The target is a bacterial chloramphenicol acetyltransferase.

Target sequence: MFLNQNPQLASYEIGDWSYGDLNVRTWGEGASLKLGKFCSIADHVTVFLGGEHRTDWISTYPFNVIVPEGAGFSGHPKTKGDVIIGHDVWIGSGAMIMSGVKVGNGAVIGARSVVTRDIPPYGIVAGNPAKLVRYRFSPEVIEELQQISWWDWDISTITASLHFLLSDNVSEFIREYKE

Starting binder: SNEWDDFMFGTKEDKKRHEEHQKENGKLMFKELVKETMKKLNKKQKKVFKKIAELYDKRSPAVFLKYFTKFHKKVTKGQDELLDDLLAEVEADS

Predicted complex (target, then binder):
Amino acid sequence: MFLNQNPQLASYEIGDWSYGDLNVRTWGEGASLKLGKFCSIADHVTVFLGGEHRTDWISTYPFNVIVPEGAGFSGHPKTKGDVIIGHDVWIGSGAMIMSGVKVGNGAVIGARSVVTRDIPPYGIVAGNPAKLVRYRFSPEVIEELQQISWWDWDISTITASLHFLLSDNVSEFIREYKE
Amino acid sequence: SNEWDDFMFGTKEDKKRHEEHQKENGKLMFKELVKETMKKLNKKQKKVFKKIAELYDKRSPAVFLKYFTKFHKKVTKGQDELLDDLLAEVEADS
């Protein structure tokens, strides 16, 4: 089942062909999720759209949610905003993505990573907190692949190009499709 | 391969569930490919494509892909005159 066919995710903007086990946690703070096309998501992956207790307030306890006398107060818990995940992203089992994070196209997130900051396009990250391990390609190749944006092609063109997409022949791919 | 398994899945059970999702999706993607391709084709092109699409089950997805790639190139280059020869190849390999 593709993620944009999952009724539990129907309120989110999710691109075609993305699949896996994606759990979205929200507490009504107003942030949303956007997920691109062709993402491979492993088991027990969680995106948090908020629920961040205030460590900069005197108390971390959400009195305003729990006790009626506090109901007139707002701002606890908080969100850092929307989570935006690009295209062709691979997310490892048990990874967690915190609110406000933007994940660039072609990124790879290692298993059980806790992503607290933006991930650049084609970056490979791992750990808690997640740190950049390396890039998939040189800066020049990344720029060309971003311009080509093969994930936006129609499915027939993508299928006819699988001999490239399923190879390491990046230079010839770029030469063929460079605009 | 085993390094990527540890990096991405954490356990063999997690990897196995991921592979099950992949198998489930492949047939759905093929159905969508057929649907979207048919929308774009003229009558002659549709005739040839239908024979190629039959190869997916009749032979294999790999045999389908071989002929689909050739077909797509000829259609996108406006080379419909070459489709009769391609159809003959497809029928010989059916």

All structures and binding effects here are computed predictions that only experiments could confirm.

Problem: The binder's Phe7, in helix 1, rests on the target's Gly110, Ile124 and Ala126, while its Phe68, in helix 4, covers Ser156, Thr159 and Ala160. What happens with the replacements F7E and F68K?

Solution: The candidate ranks far lower and has no reliable pose. Putting charges on two largely nonpolar patches is probably costly, though their shares cannot be separated.

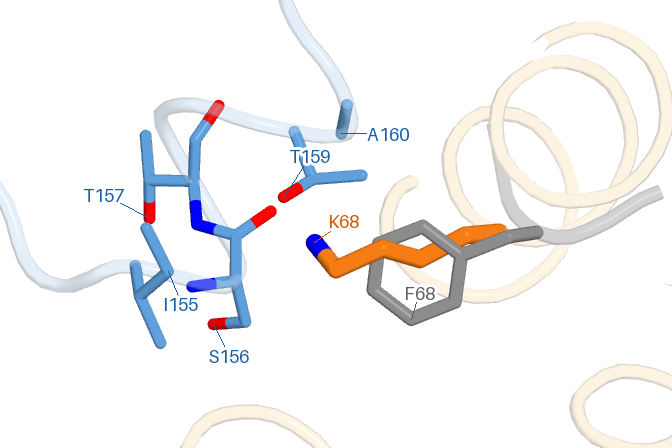
F68K, laid onto the earlier pose, near target Ser156, Thr159 and Ala160, with the old side chain gray, the new one orange and target residues blue. These views use one predicted model apiece and draw its polar contacts as dashes; the text goes by what most predictions agree on, which may be fewer bonds.

Problem: The binder's loop residue Gly10 grazes the target's Ala111, and Asn25, in helix 2, touches Phe2 and hydrogen-bonds to Met1's backbone. How do G10T and N25L fare?

Solution: Predicted binding is stronger, making this the best design so far. Thr10 reaches the target's Arg112, and Leu25 nestles against Met1, Phe2 and Tyr19, greasy neighbors that should suit leucine. Either replacement could be responsible.

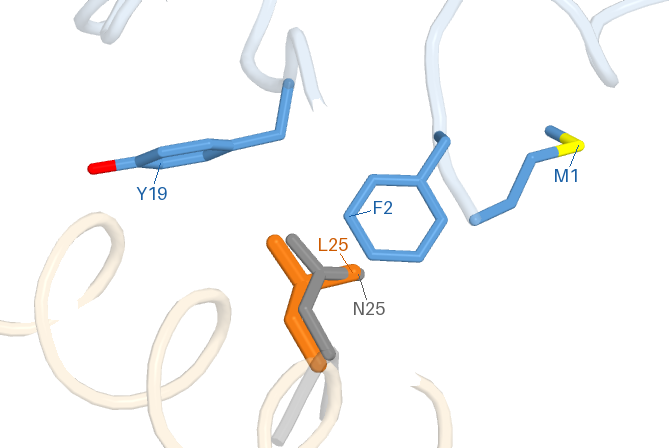
N25L beside target Met1, Phe2 and Tyr19.

Problem: In binder helix 2, Met29 lies against the target's Phe2 and Trp17. What does M29K do?

Solution: The predicted effect is strongly negative. Lysine touches the same rings, but the binder's Glu32 loses Trp17. Partly burying a charge among aromatics is the likely cost.

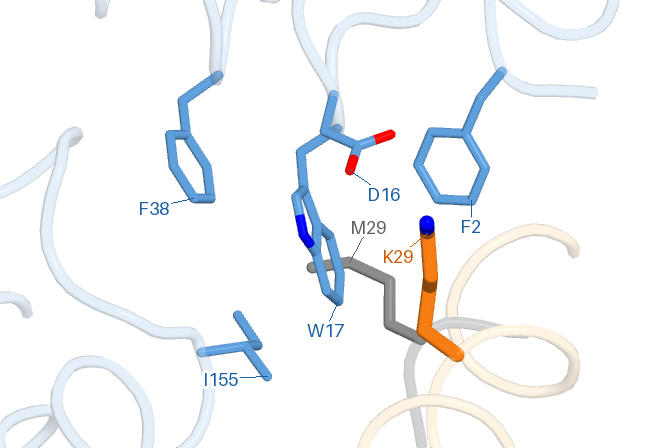
M29K with target Phe2 and Trp17.

Problem: The binder's Leu65 contacts Thr159 and Leu162 on the target helix that also meets binder Phe68. What follows from L65E and F68T?

Solution: This candidate is far inferior by the score, and its placement is uncertain. A charged side chain and a small polar one presumably strip helix 4 of its hydrophobic grip.

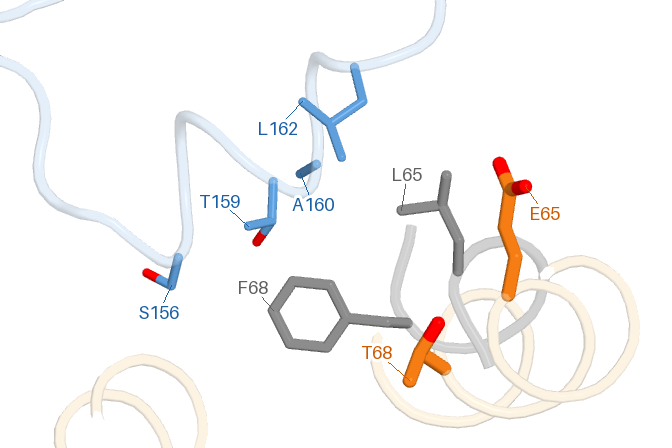
L65E and F68T near target Ser156, Thr159, Ala160 and Leu162.

Problem: The binder's Asp14, in helix 2, touches the target's Ser93 and sits near the like-charged Asp43. Does D14E matter?

Solution: The ranking hardly moves, so Asp14 stays. Glutamate hydrogen-bonds to Ser93 and avoids the close approach to Asp43, without evident benefit.

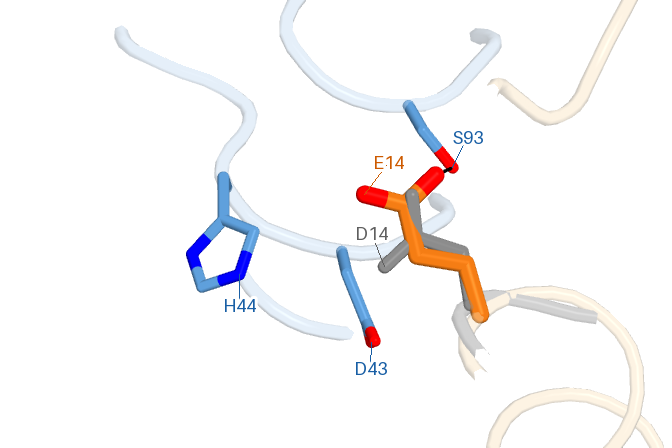
D14E near target Asp43 and Ser93.

Problem: In helix 2, the binder's Gln22 hydrogen-bonds to the target's Tyr19, and Leu25 touches Met1, Phe2 and Tyr19. How about Q22D with L25M?

Solution: Predicted binding is weaker. Both new residues keep the old partners, so the contacts do not explain the drop.

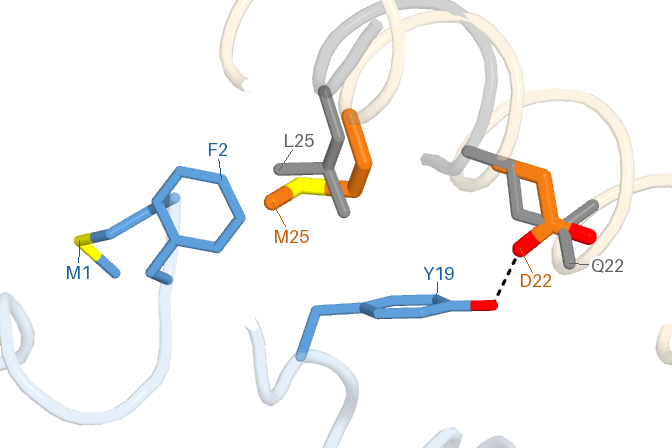
Q22D and L25M beside target Met1, Phe2 and Tyr19.

Problem: The binder's Met8, in helix 1, reaches among the target's Trp90, Ile91, Gly92, Val108 and Ile109. Its Leu33, in helix 2, meets Ile155, Ser156 and Thr159. What comes of M8I and L33S?

Solution: The candidate ranks lower. Ile8 loses the target's Ile91, Val108 and Ile109, and Ser33 retains only Ile155. Both probably lack the reach to fill their sites.

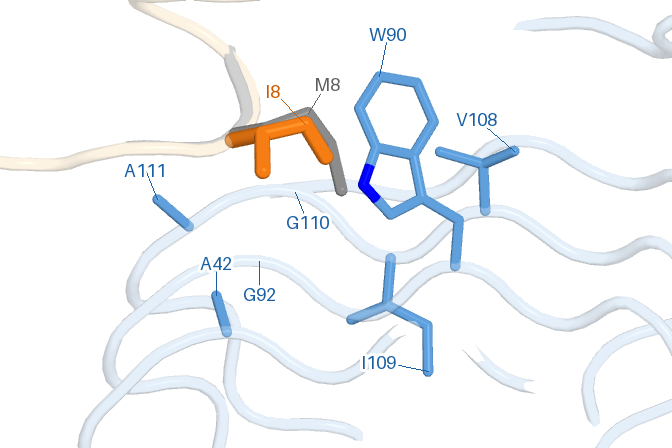
M8I among target Trp90, Gly92, Val108 and Ile109.

Problem: The binder's Phe7 spans the target's Gly110, Ile124 and Ala126, and Leu33 sits on Ile155, Ser156 and Thr159. What is the effect of F7L and L33I?

Solution: The predicted effect is negative. Of those partners, Leu7 keeps only Gly110 and Ile33 only Thr159. Both remain hydrophobic, suggesting that size and shape also matter.

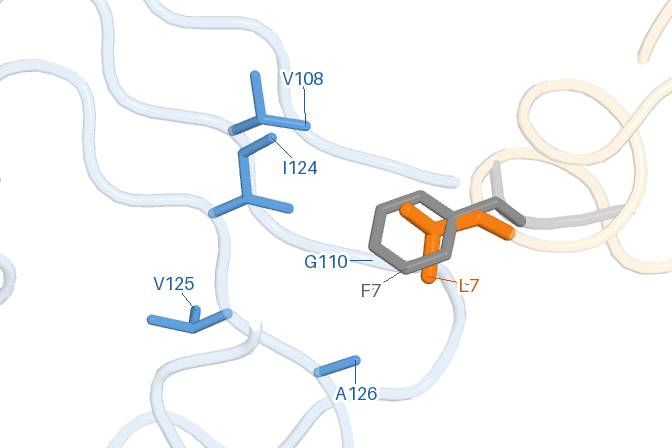
F7L near target Gly110, Ile124 and Ala126.

Problem: Besides its ring contacts, the binder's Phe7 forms a backbone hydrogen bond with the target's Ala111. Thr37, in helix 2, only brushes the target's Ser156. Where do F7H and T37I lead?

Solution: Predicted binding is much weaker. Ile37 settles against Ser156, but His7 merely skims Ala111, and the binder's Met8 loses Ile91, Ile109 and its backbone bond to Ser93. The smaller, more polar ring may loosen helix 1.

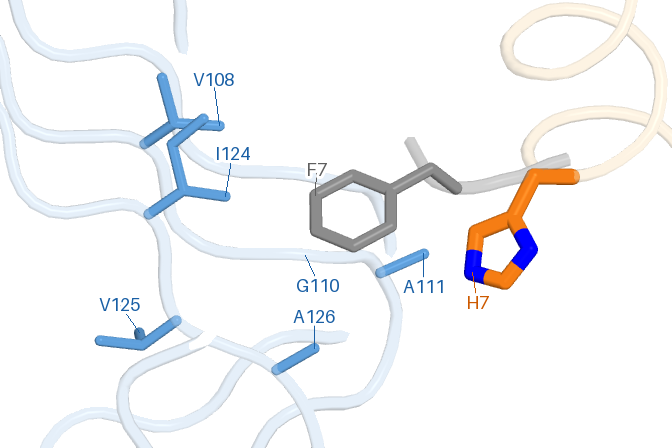
F7H near target Gly110, Ala111, Ile124 and Ala126.

Problem: The binder's Leu25 sits by the target's Met1, Phe2 and Tyr19, and Leu65 by Thr159 and Leu162. What if both shrink, as L25A and L65V?

Solution: The result ranks far lower. Ala25 loses Met1, Val65 makes no lasting contact, and the binder's Phe68 leaves Ser156 and Thr159. The shorter side chains likely leave gaps.

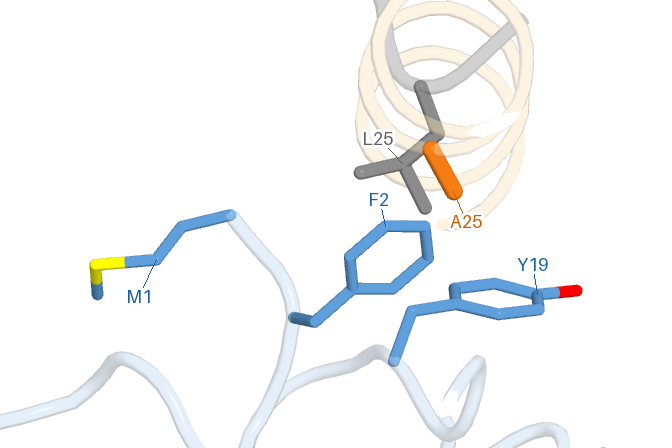
L25A beside target Met1, Phe2 and Tyr19.

Problem: In helix 2, the binder's Arg17 forms a salt bridge with the target's Asp43. What does R17K change?

Solution: Predicted binding is about the same, and Arg17 is retained. Lysine touches Asp43 without the salt bridge, so that bridge may contribute little.

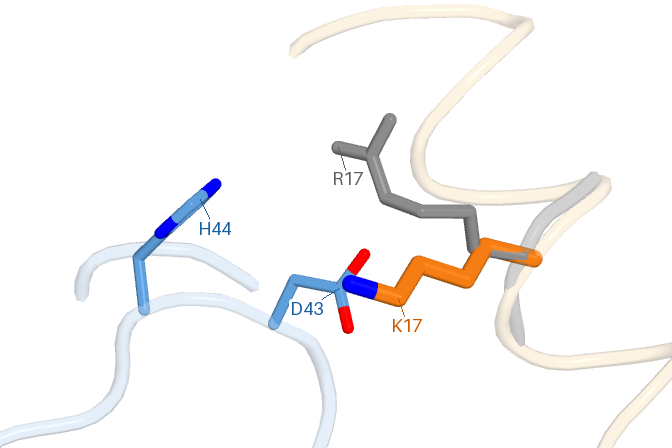
R17K near target Asp43 and His44.

Problem: The binder's His18, also in helix 2, leans on the target's Tyr19 and hydrogen-bonds to it. How does H18Y compare?

Solution: It is superior by the score and becomes the best design so far. Tyr18 keeps that bond, adds one to the target's Trp90, and lies against Ser40, Ile41 and Ala42. The longer ring probably fills spare room while giving its hydroxyl a partner.

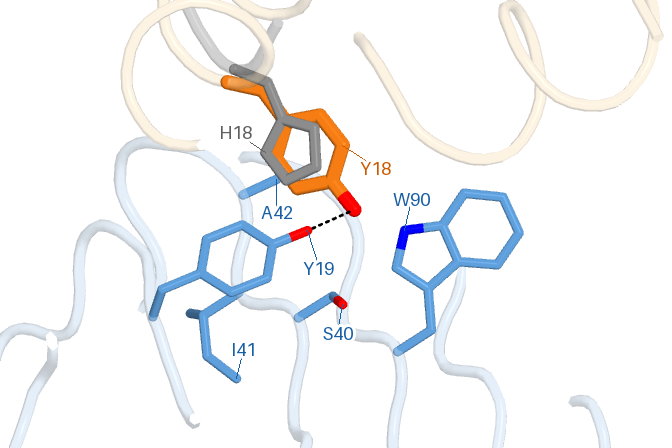
H18Y among target Tyr19, Ser40, Ile41, Ala42 and Trp90.

Problem: Farther along helix 2, the binder's Leu28 touches the target's Phe2. What happens with L28F?

Solution: The predicted effect is roughly neutral, so Leu28 remains. Phenylalanine also reaches the target's Trp17, but an added contact need not improve the ranking.

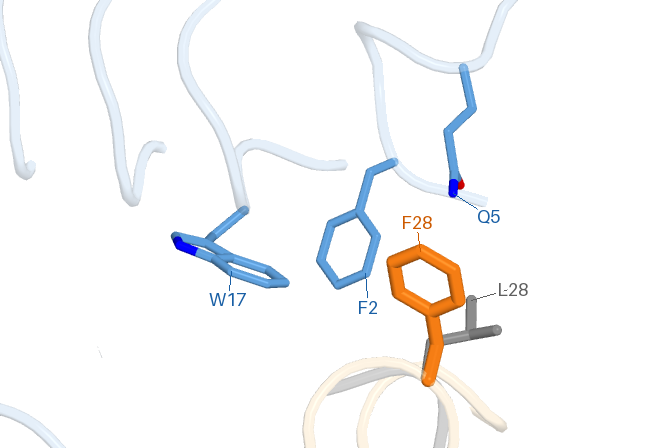
L28F with target Phe2 and Trp17.

Problem: The binder's Leu25 still adjoins the target's Met1, Phe2 and Tyr19. What does L25E do there?

Solution: Predicted binding is far weaker. Glutamate keeps those neighbors and even hydrogen-bonds to the Met1 and Phe2 backbones. Those bonds probably cannot repay the cost of pulling its charge out of water.

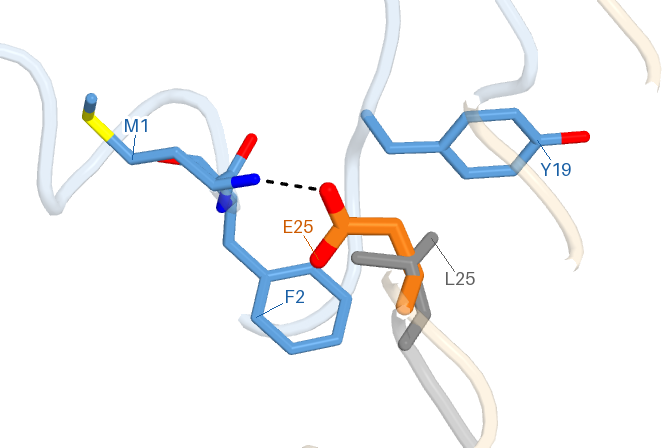
L25E against target Met1, Phe2 and Tyr19.

Problem: The binder's Leu28 meets the target's Phe2, and Leu33 meets Ile155, Ser156 and Thr159. How do L28Y and L33F perform?

Solution: The pair is far inferior by the score. Tyr28 has no stable partner, Phe33 loses Ser156, and the binder's Glu36 loses Ile155. Since a ring alone was tolerated at 28, the tyrosine hydroxyl or bulk at 33 may be the trouble.

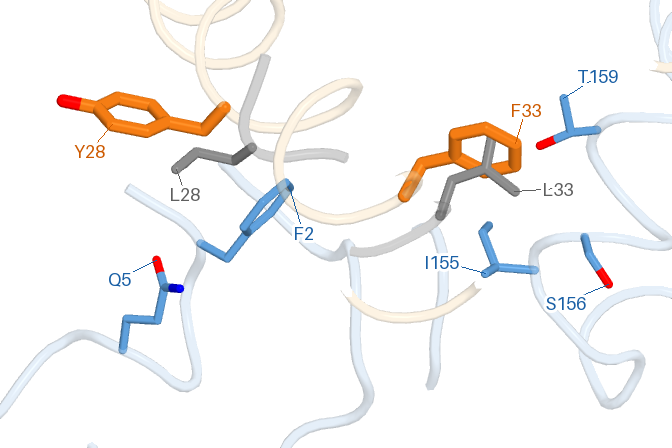
L28Y and L33F near target Phe2, Ile155, Ser156 and Thr159.

Problem: The binder's Thr10 touches the target's Arg112, and its backbone hydrogen-bonds to Ser93. What about T10H?

Solution: The candidate ranks lower. Histidine hydrogen-bonds to Arg112 but loses the Ser93 bond, perhaps because the loop accommodates a ring poorly.

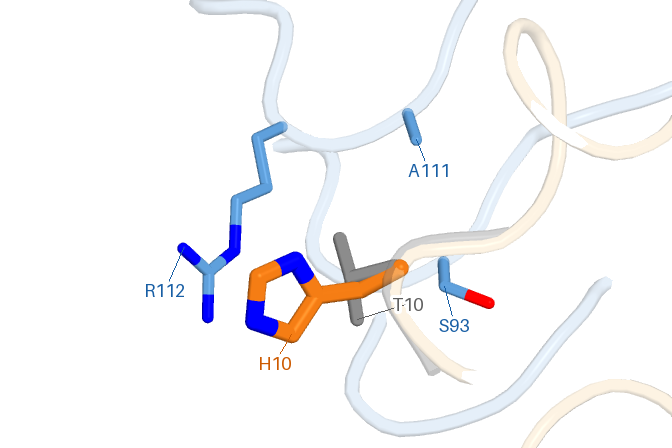
T10H near target Ser93 and Arg112.

Problem: With the binder's Thr10 against the target's Arg112, and Met29 against Phe2 and Trp17, what do T10D and M29Y bring?

Solution: The ranking is essentially level, and neither is kept. Asp10 forms a salt bridge with Arg112 but loses the Ser93 bond. Tyr29 trades the target's Phe2 for Ile155 and a hydrogen bond to Thr159. Gains and losses may cancel.

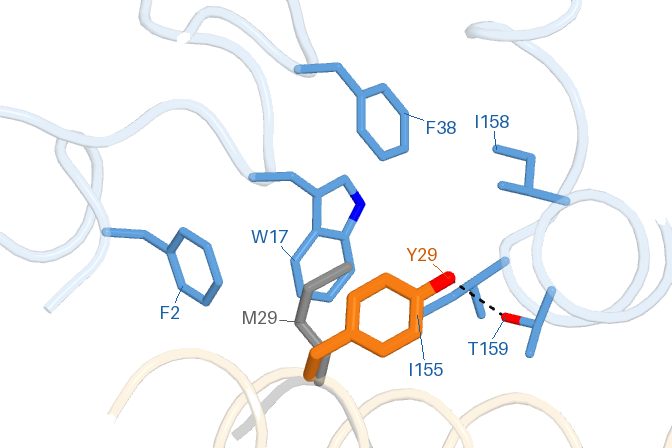
M29Y among target Phe2, Trp17, Ile155 and Thr159.

Problem: The binder's Phe7 covers the target's Gly110, Ile124 and Ala126, while Thr69, in helix 4, scarcely reaches Thr159 and Ala160. What results from F7Y and T69Y?

Solution: The predicted effect is strongly negative. Tyr69 contacts the target's Ala160 and His163, but Tyr7 keeps only its backbone bond to Ala111, and the binder's His72 loses its hydrogen bond to Thr157. The hydroxyl may not fit at 7, or Tyr69 may shift helix 4.

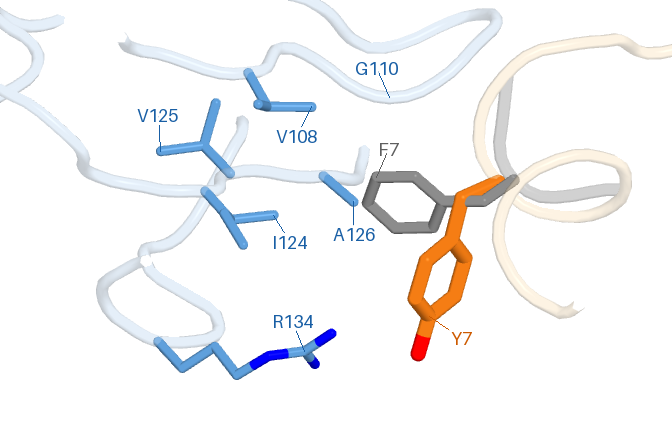
F7Y near target Gly110, Ile124 and Ala126.

The best design overall carries G10T, N25L and H18Y. It ranks far higher than the start and has a confidently predicted interface.

Final sequence: SNEWDDFMFTTKEDKKRYEEHQKELGKLMFKELVKETMKKLNKKQKKVFKKIAELYDKRSPAVFLKYFTKFHKKVTKGQDELLDDLLAEVEADS

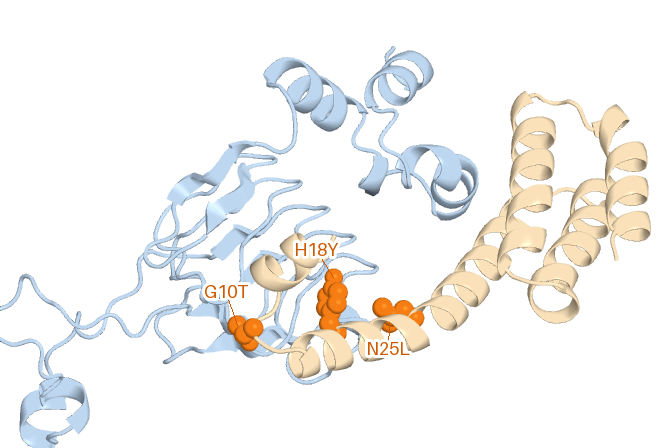
The final complex, with the target pale blue, the binder pale orange and side chains that differ from the start as orange spheres.

The predictions favor a binder that covers several largely nonpolar patches with well-fitted side chains. At one end, binder Phe7 lies over the target's Gly110, Ile124 and Ala126, and the long, flexible Met8 reaches between Trp90 and Ile109. Against the target helix from Ile155 to Leu162, the favored binder residues are Leu33, Leu65 and Phe68. Every candidate altering these positions ranks lower, although each carries two replacements, leaving individual contributions uncertain.

The clearest single gain is binder Tyr18, which combines ring packing with hydrogen bonds to the target's Tyr19 and Trp90. Near the target's Met1, Phe2 and Trp17, the predictions favor uncharged, hydrophobic residues such as binder Leu25 and Met29. At binder position 10, threonine is preferred to histidine, while positions 14, 17 and 28 tolerate the conservative replacements tried.

The predictions argue against charges on the nonpolar patches, against shortening the side chains that fill them, and against assuming that an extra ring or hydrogen bond will help.